Reshaping a helical minibinder against a DnaA N-terminal domain

The target is a DnaA N-terminal domain-containing protein from Anaerolineae, possibly just one domain of it: MNADQAWQSVLGQLQMEMPRASFDTWVRDTKPVSYKDSTLTIGVRNAYARDWLESRLAGTVNRLLLNILNSSVNVHFVVQ

The starting design is an 83-residue minibinder: SSRNRRALRSIRRFFRNQGGSSKREDIANLKEQASIFEEQIKNAKDLSPSEREDLLDELKDLKEIIELLEAVVEEEEEEEEEQ

This is the structural model for those sequences.
Amino acid sequence: MNADQAWQSVLGQLQMEMPRASFDTWVRDTKPVSYKDSTLTIGVRNAYARDWLESRLAGTVNRLLLNILNSSVNVHFVVQ
Amino acid sequence: SSRNRRALRSIRRFFRNQGGSSKREDIANLKEQASIFEEQIKNAKDLSPSEREDLLDELKDLKEIIELLEAVVEEEEEEEEEQ
């Protein structure tokens, strides 16, 4: 499974687990930038969105990625 | 307070970037997200009263941060023009 497929799976699961308003505001527009060294780097539009995702979802996303990829993967959010 | 510390950290991180970018463009992107968030809260039909209150509190905090970011940029631009 490549980074794009893994992230789409994460997005689909997050959409089921959180309020639609929050998903549509902070999560829907994110996209993978790179995947290397056991780190999946995800692009976001601004620093507030980065901080929001780090504080609210990073633990959940790491858990989902472990289940999807069967390996320990850390998510990292960056402003594009 | 912990709220003040989070606000200061958020402002500092919001303008920290590695390639340089327009601070006003970054704020405009955030304002667009706030508008989407507000519209989605207003149109949501399946929120419990407590869920709606939590989202509205988050929206309020976001609007306050945007106001602070705008004030910082305005003050910086005025200082640059006066020098």

The site combines two mostly helical stretches of the target. One supplies Pro19, Ala21, Thr25 and Trp26. The other runs from the loop residues Arg45 and Asn46 into a helix bearing Ala47, Tyr48, Arg50, Asp51, Trp52 and Arg56. The binder meets them with three helices: the first lies by Asn46 and Asp51, the second reaches from Tyr48 to Ala21, and the third faces Trp26, Tyr48, Trp52 and Arg56. Every structure and outcome here comes from computer prediction, with nothing measured at the bench. Each step mutates the working design, the best so far, and is compared with it.

The first step changes binder serine 10 to lysine, in helix 1, where the serine makes no steady contact with the target. Predicted affinity rises, and Lys10 enters the working design. The lysine has no steady partner either, although binder Gln33 now rests against target Arg45. The contacts do not explain the gain; lysine's greater liking for helices may contribute.

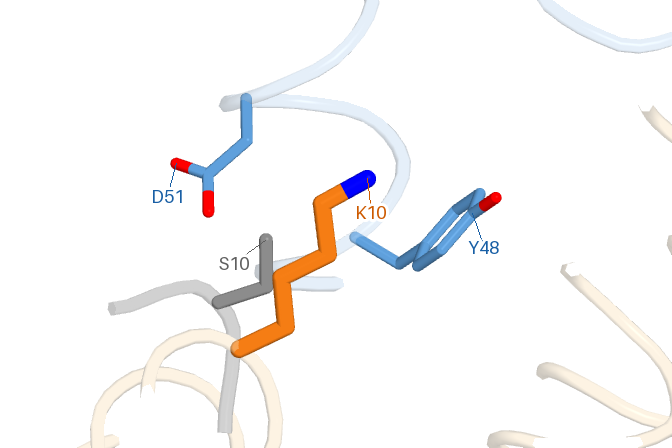
Serine 10 to lysine near target Tyr48 and Asp51, with the old side chain gray, the new one orange and target residues blue. Here and below, any dashes link polar atoms that lie close in one sampled model; a bond that most other predictions lack is treated as absent in the text.

Next come two mutations together, lysine 10 to arginine and asparagine 29 to tyrosine. Lys10 has no regular partner, while Asn29, in helix 2, lies against target Arg45 and hydrogen bonds to Asn46. Predicted affinity falls sharply. The binder can no longer be placed with confidence, and this step alone cannot say which mutation is responsible.

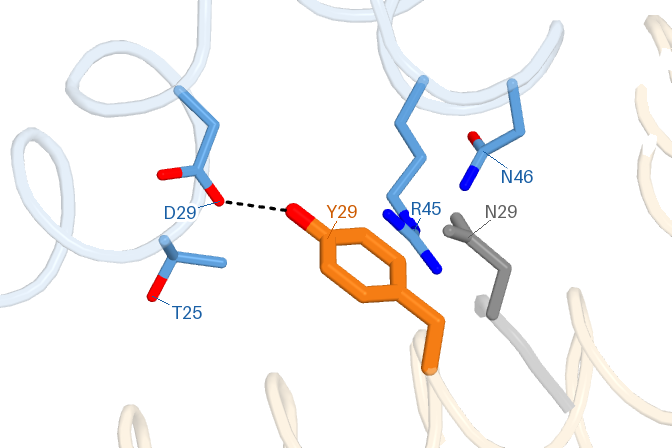
Asparagine 29 to tyrosine, with target Thr25, Asp29, Arg45 and Asn46.

Glutamine 33 to arginine alters a well-connected residue of helix 2. The glutamine hydrogen bonds to the target's Thr25 backbone and to Asn46, and packs against Trp26 and Arg45. The result is a large fall in predicted affinity, with no reliable pose to inspect. Plausibly a longer, positive side chain is a poor substitute for a neutral amide so close to target Arg45.

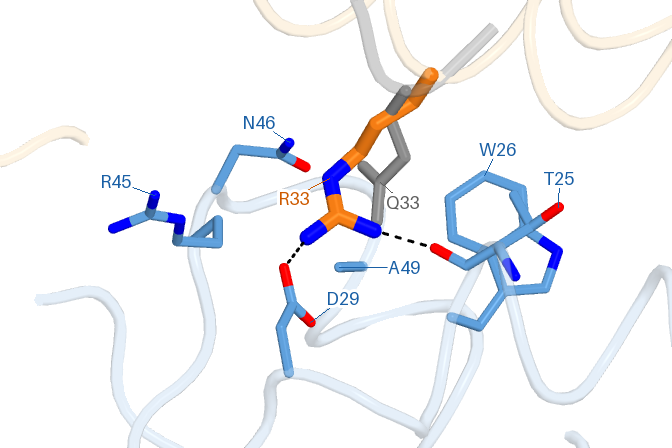
Glutamine 33 to arginine among target Thr25, Trp26, Asp29, Arg45, Asn46 and Ala49.

Asparagine 29 to tyrosine is then made alone, again replacing the side chain that touches target Arg45 and Asn46. Predicted affinity falls steeply and the docking is uncertain. The tyrosine is therefore enough to account for the earlier paired result, which leaves arginine at binder position 10 unjudged. The ring may be too bulky beside this target loop.

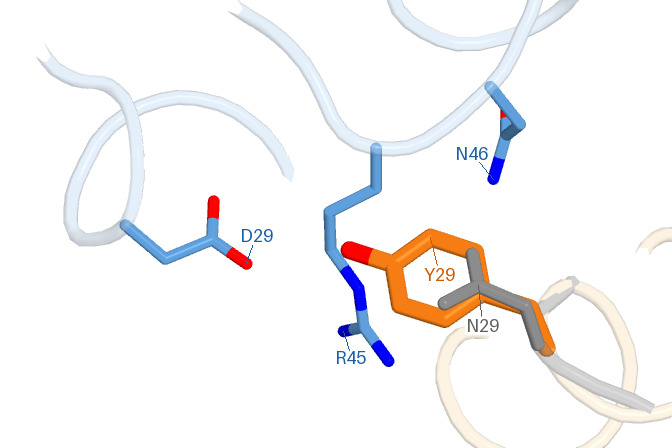
Asparagine 29 to tyrosine, laid onto the earlier design's pose, with target Asp29, Arg45 and Asn46.

The following step takes leucine 30 to phenylalanine, at a helix 2 position that packs against target Tyr48. Predicted affinity falls, so the leucine stays. The new ring touches both Tyr48 and Asn46, but binder Phe14 loses its contact with Asn46, and binder Asn29 comes away from Arg45. The two phenylalanines may be competing for the same patch.

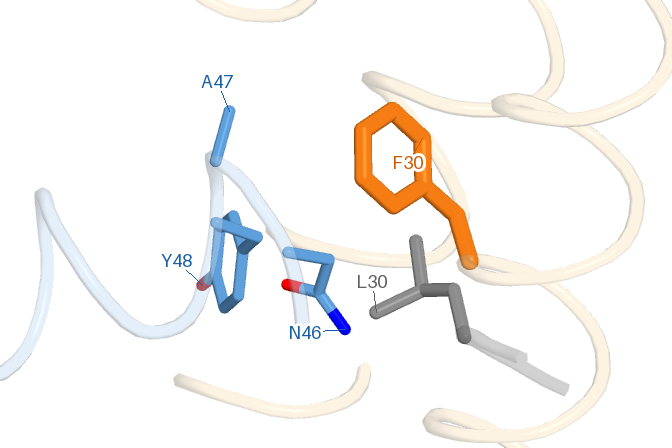
Leucine 30 to phenylalanine beside target Asn46, Ala47 and Tyr48.

Glutamine 33 to methionine revisits the residue that links target Thr25, Trp26, Arg45 and Asn46. Here too predicted affinity falls. Methionine keeps only the packing against Trp26, and a new hydrogen bond from binder Gln18 to the target's Ala47 backbone does not make up the difference. Since methionine is about glutamine's size, the missing amide is the likely cause.

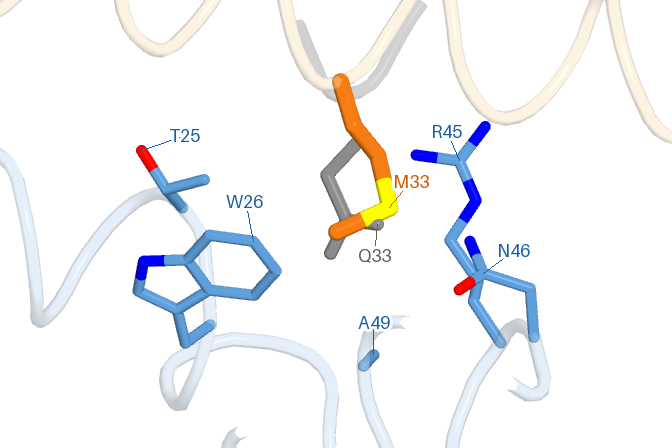
Glutamine 33 to methionine, with target Thr25, Trp26, Arg45, Asn46 and Ala49.

Next door, glutamate 32 to leucine replaces a side chain that forms a salt bridge with target Arg45. The mutation brings a fall in predicted affinity. Leucine finds no lasting contact, binder Asn29 and Gln33 both let go of Arg45, and Asn29 loses its bond to Asn46. The acid probably helps hold the flexible arginine against helix 2.

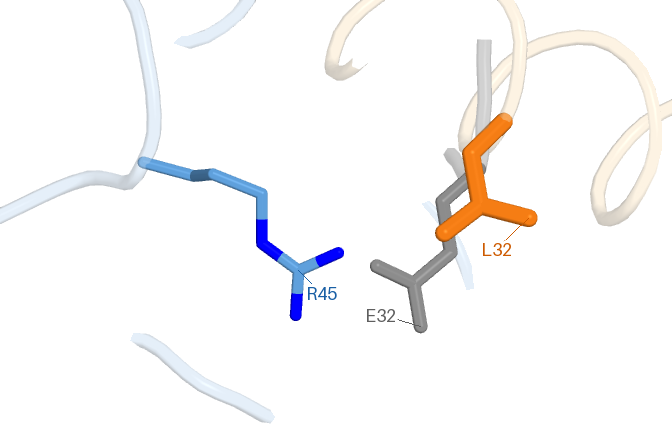
Glutamate 32 to leucine opposite target Arg45.

The next step pairs phenylalanine 14 to methionine with glycine 19 to threonine. In the working design, Phe14 of helix 1 packs against target Asn46, Ala47 and Tyr48, while Gly19 sits in a loop without steady target contact. Predicted affinity rises, and both are carried forward. Met14 keeps Ala47 and Tyr48 and trades Asn46 for Asp51, while Thr19 stays clear of the target. Binder Phe15 and Asp26 reach Ala47 and Asn46 respectively, binder Arg13 is no longer close to the like-charged Arg50, and binder Asn29 gives up its bond to Asn46. A flexible methionine may let helix 1 settle better, but the threonine could also matter by stiffening the loop, and the two cannot be separated.

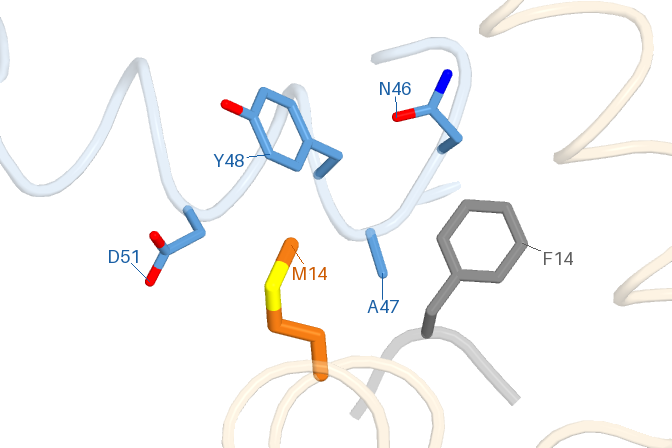
Phenylalanine 14 to methionine against target Asn46, Ala47, Tyr48 and Asp51.

Further along helix 2 comes glutamine 40 to asparagine. The glutamine touches target Ala21 and Asp24 and hydrogen bonds to the latter. Predicted affinity rises again, and Asn40 joins the working design. The shorter amide still lies against Ala21 but bonds to Thr25 instead. Binder Phe37 shifts from Ala21 to Trp26, binder Lys10 meets Tyr48, and binder Asn29 regains its bond to Asn46. Shortening the side chain seems to let the binder seat itself more snugly.

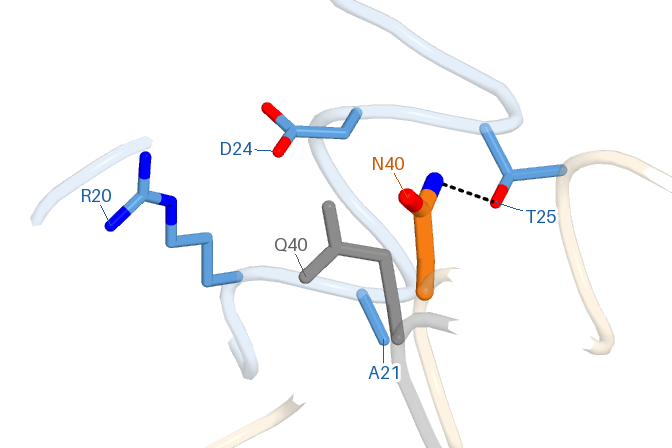
Glutamine 40 to asparagine, with target Arg20, Ala21, Asp24 and Thr25.

Asparagine 29 to tyrosine returns in this background, where the asparagine packs against target Arg45 and hydrogen bonds to both it and Asn46. Predicted affinity falls, though less drastically than before. The tyrosine rests on Arg45 and bonds to the target's Asp29, but the asparagine's bonds are gone, as are the salt bridges from binder Glu32 to Arg45 and binder Arg13 to Asp51. This fits the idea that a large ring here pushes the wider interface out of place.

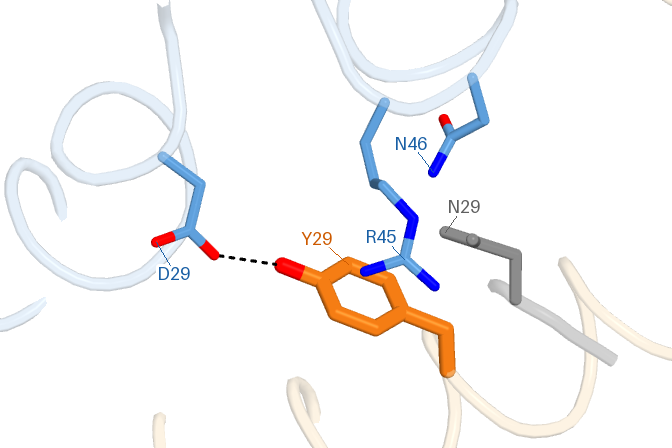
Asparagine 29 to tyrosine in the updated design, near target Asp29, Arg45 and Asn46.

Glutamine 33 to arginine is also repeated, with the glutamine still bridging target Thr25 and Asn46 and touching Trp26 and Arg45. Once more, predicted affinity falls. The arginine keeps the Thr25 backbone bond and forms a salt bridge with target Asp29, but loses Trp26 and Asn46. It also puts positive charge next to Arg45, which parts from binder Glu32. Methionine and arginine both forfeit the Asn46 bond, suggesting that glutamine's value lies in tying the two stretches of the site together.

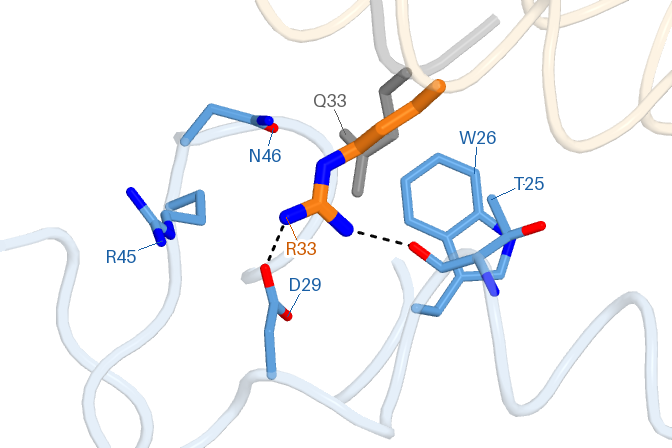
Glutamine 33 to arginine in the updated design, with target Thr25, Trp26, Asp29, Arg45 and Asn46.

Back in helix 1, the mutation is phenylalanine 15 to leucine. This ring touched target Ala47 earlier but now has no steady target contact. Predicted affinity falls a long way, and no trustworthy complex emerges. Interface contacts cannot explain this; perhaps the ring supports the binder's own fold.

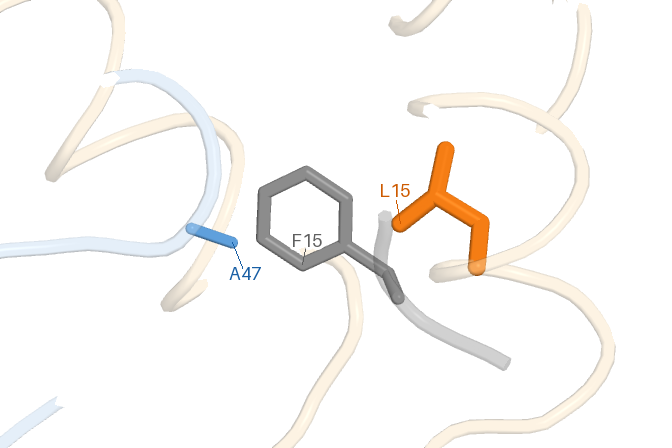
Phenylalanine 15 to leucine, with target Ala47.

Glutamate 51 to glutamine changes a helix 3 residue of the binder that has no regular hold on the target. Predicted affinity is essentially unchanged, and the working design keeps its glutamate. The glutamine finds no partner either, so the charge here appears to matter little.

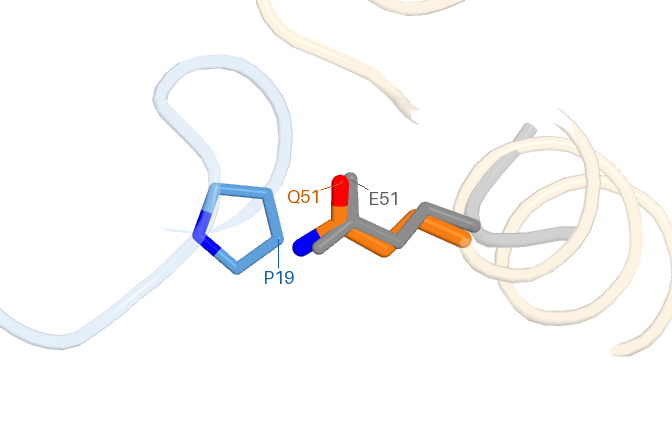
Glutamate 51 to glutamine, with target Pro19.

Another step combines glutamate 32 to tryptophan with glutamate 58 to tryptophan. Glu32 pairs with target Arg45, and Glu58, in helix 3, with target Arg56. There is a steep fall in predicted affinity, leaving the binding mode unresolved. Removing both salt bridges while adding two bulky rings is a likely cause, though the loss cannot be assigned to either mutation.

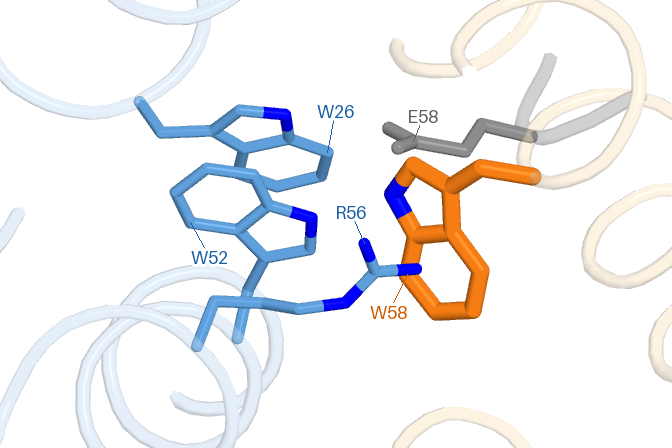
Glutamate 58 to tryptophan near target Trp26, Trp52 and Arg56.

Phenylalanine 37 to tryptophan enlarges the helix 2 ring that packs against target Thr25 and Trp26. Predicted affinity falls heavily, and the binder has no convincing placement. The space that holds a phenyl ring is presumably too tight for an indole.

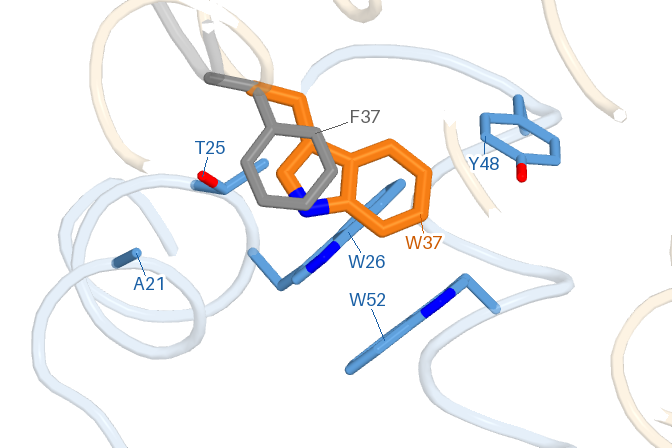
Phenylalanine 37 to tryptophan among target Ala21, Thr25, Trp26, Tyr48 and Trp52.

Leucine 30 to phenylalanine comes round again, with the leucine still resting on target Tyr48. This time predicted affinity rises, and the mutation is kept. Phe30 spreads across Asn46, Ala47 and Tyr48, at the price of binder Asn29's hydrogen bonds and binder Gln33's contact with Arg45. Methionine at binder position 14 may have freed the room that Phe14 once occupied, although positions 19 and 40 have also changed since the earlier attempt.

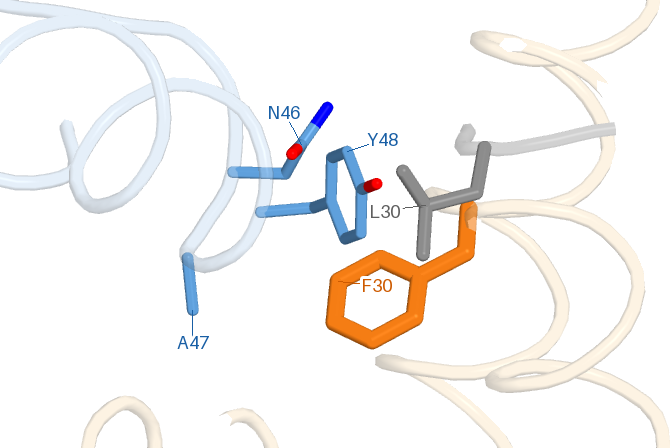
Leucine 30 to phenylalanine in the updated design, against target Asn46, Ala47 and Tyr48.

This is the best design of the run, carrying Lys10, Met14, Thr19, Phe30 and Asn40: SSRNRRALRKIRRMFRNQTGSSKREDIANFKEQASIFEENIKNAKDLSPSEREDLLDELKDLKEIIELLEAVVEEEEEEEEEQ

Its predicted affinity is far above that of the start, and its interface is modelled with confidence. Lys10, initially without a partner, now packs against target Tyr48 and forms a salt bridge with Asp51.

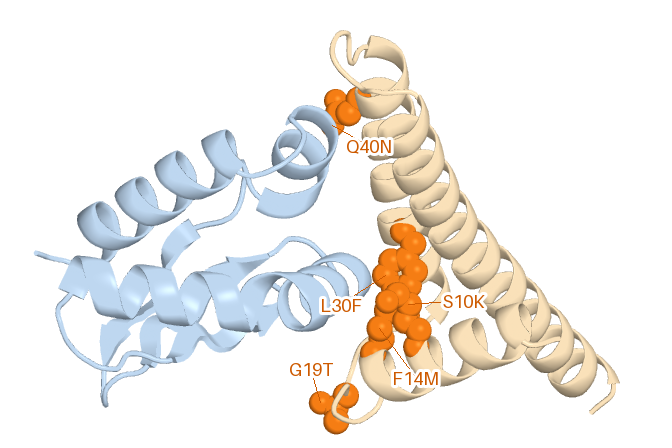
The whole final complex, with the target pale blue, the binder pale orange and side chains that differ from the start as orange spheres.

The predictions favor a binder that surrounds target Tyr48 with nonpolar side chains, here Met14, Phe30, Leu62 and Ile65, with the ring at position 30 helping only in the background where position 14 is methionine. Against target Thr25 and Trp26 they favor phenylalanine at binder position 37 and well-matched amides: glutamine at 33, reaching from the Thr25 backbone to Asn46, and the shorter asparagine at 40. Complementary charges complete the interface, with binder Lys10 and Arg13 facing target Asp51, and binder Glu58 pairing with Arg56 and hydrogen bonding to Trp52.

They also favor keeping the binder's Asn29, Glu32 and Phe15, even though none is among the main contacts of the final complex. The changes to avoid are tyrosine at 29, tryptophan at 37, arginine or methionine at 33, leucine at 15 or 32, and tryptophans in place of the acids at 32 and 58 together. On this target, added bulk is predicted to pay only where neighboring side chains seem to leave room for it.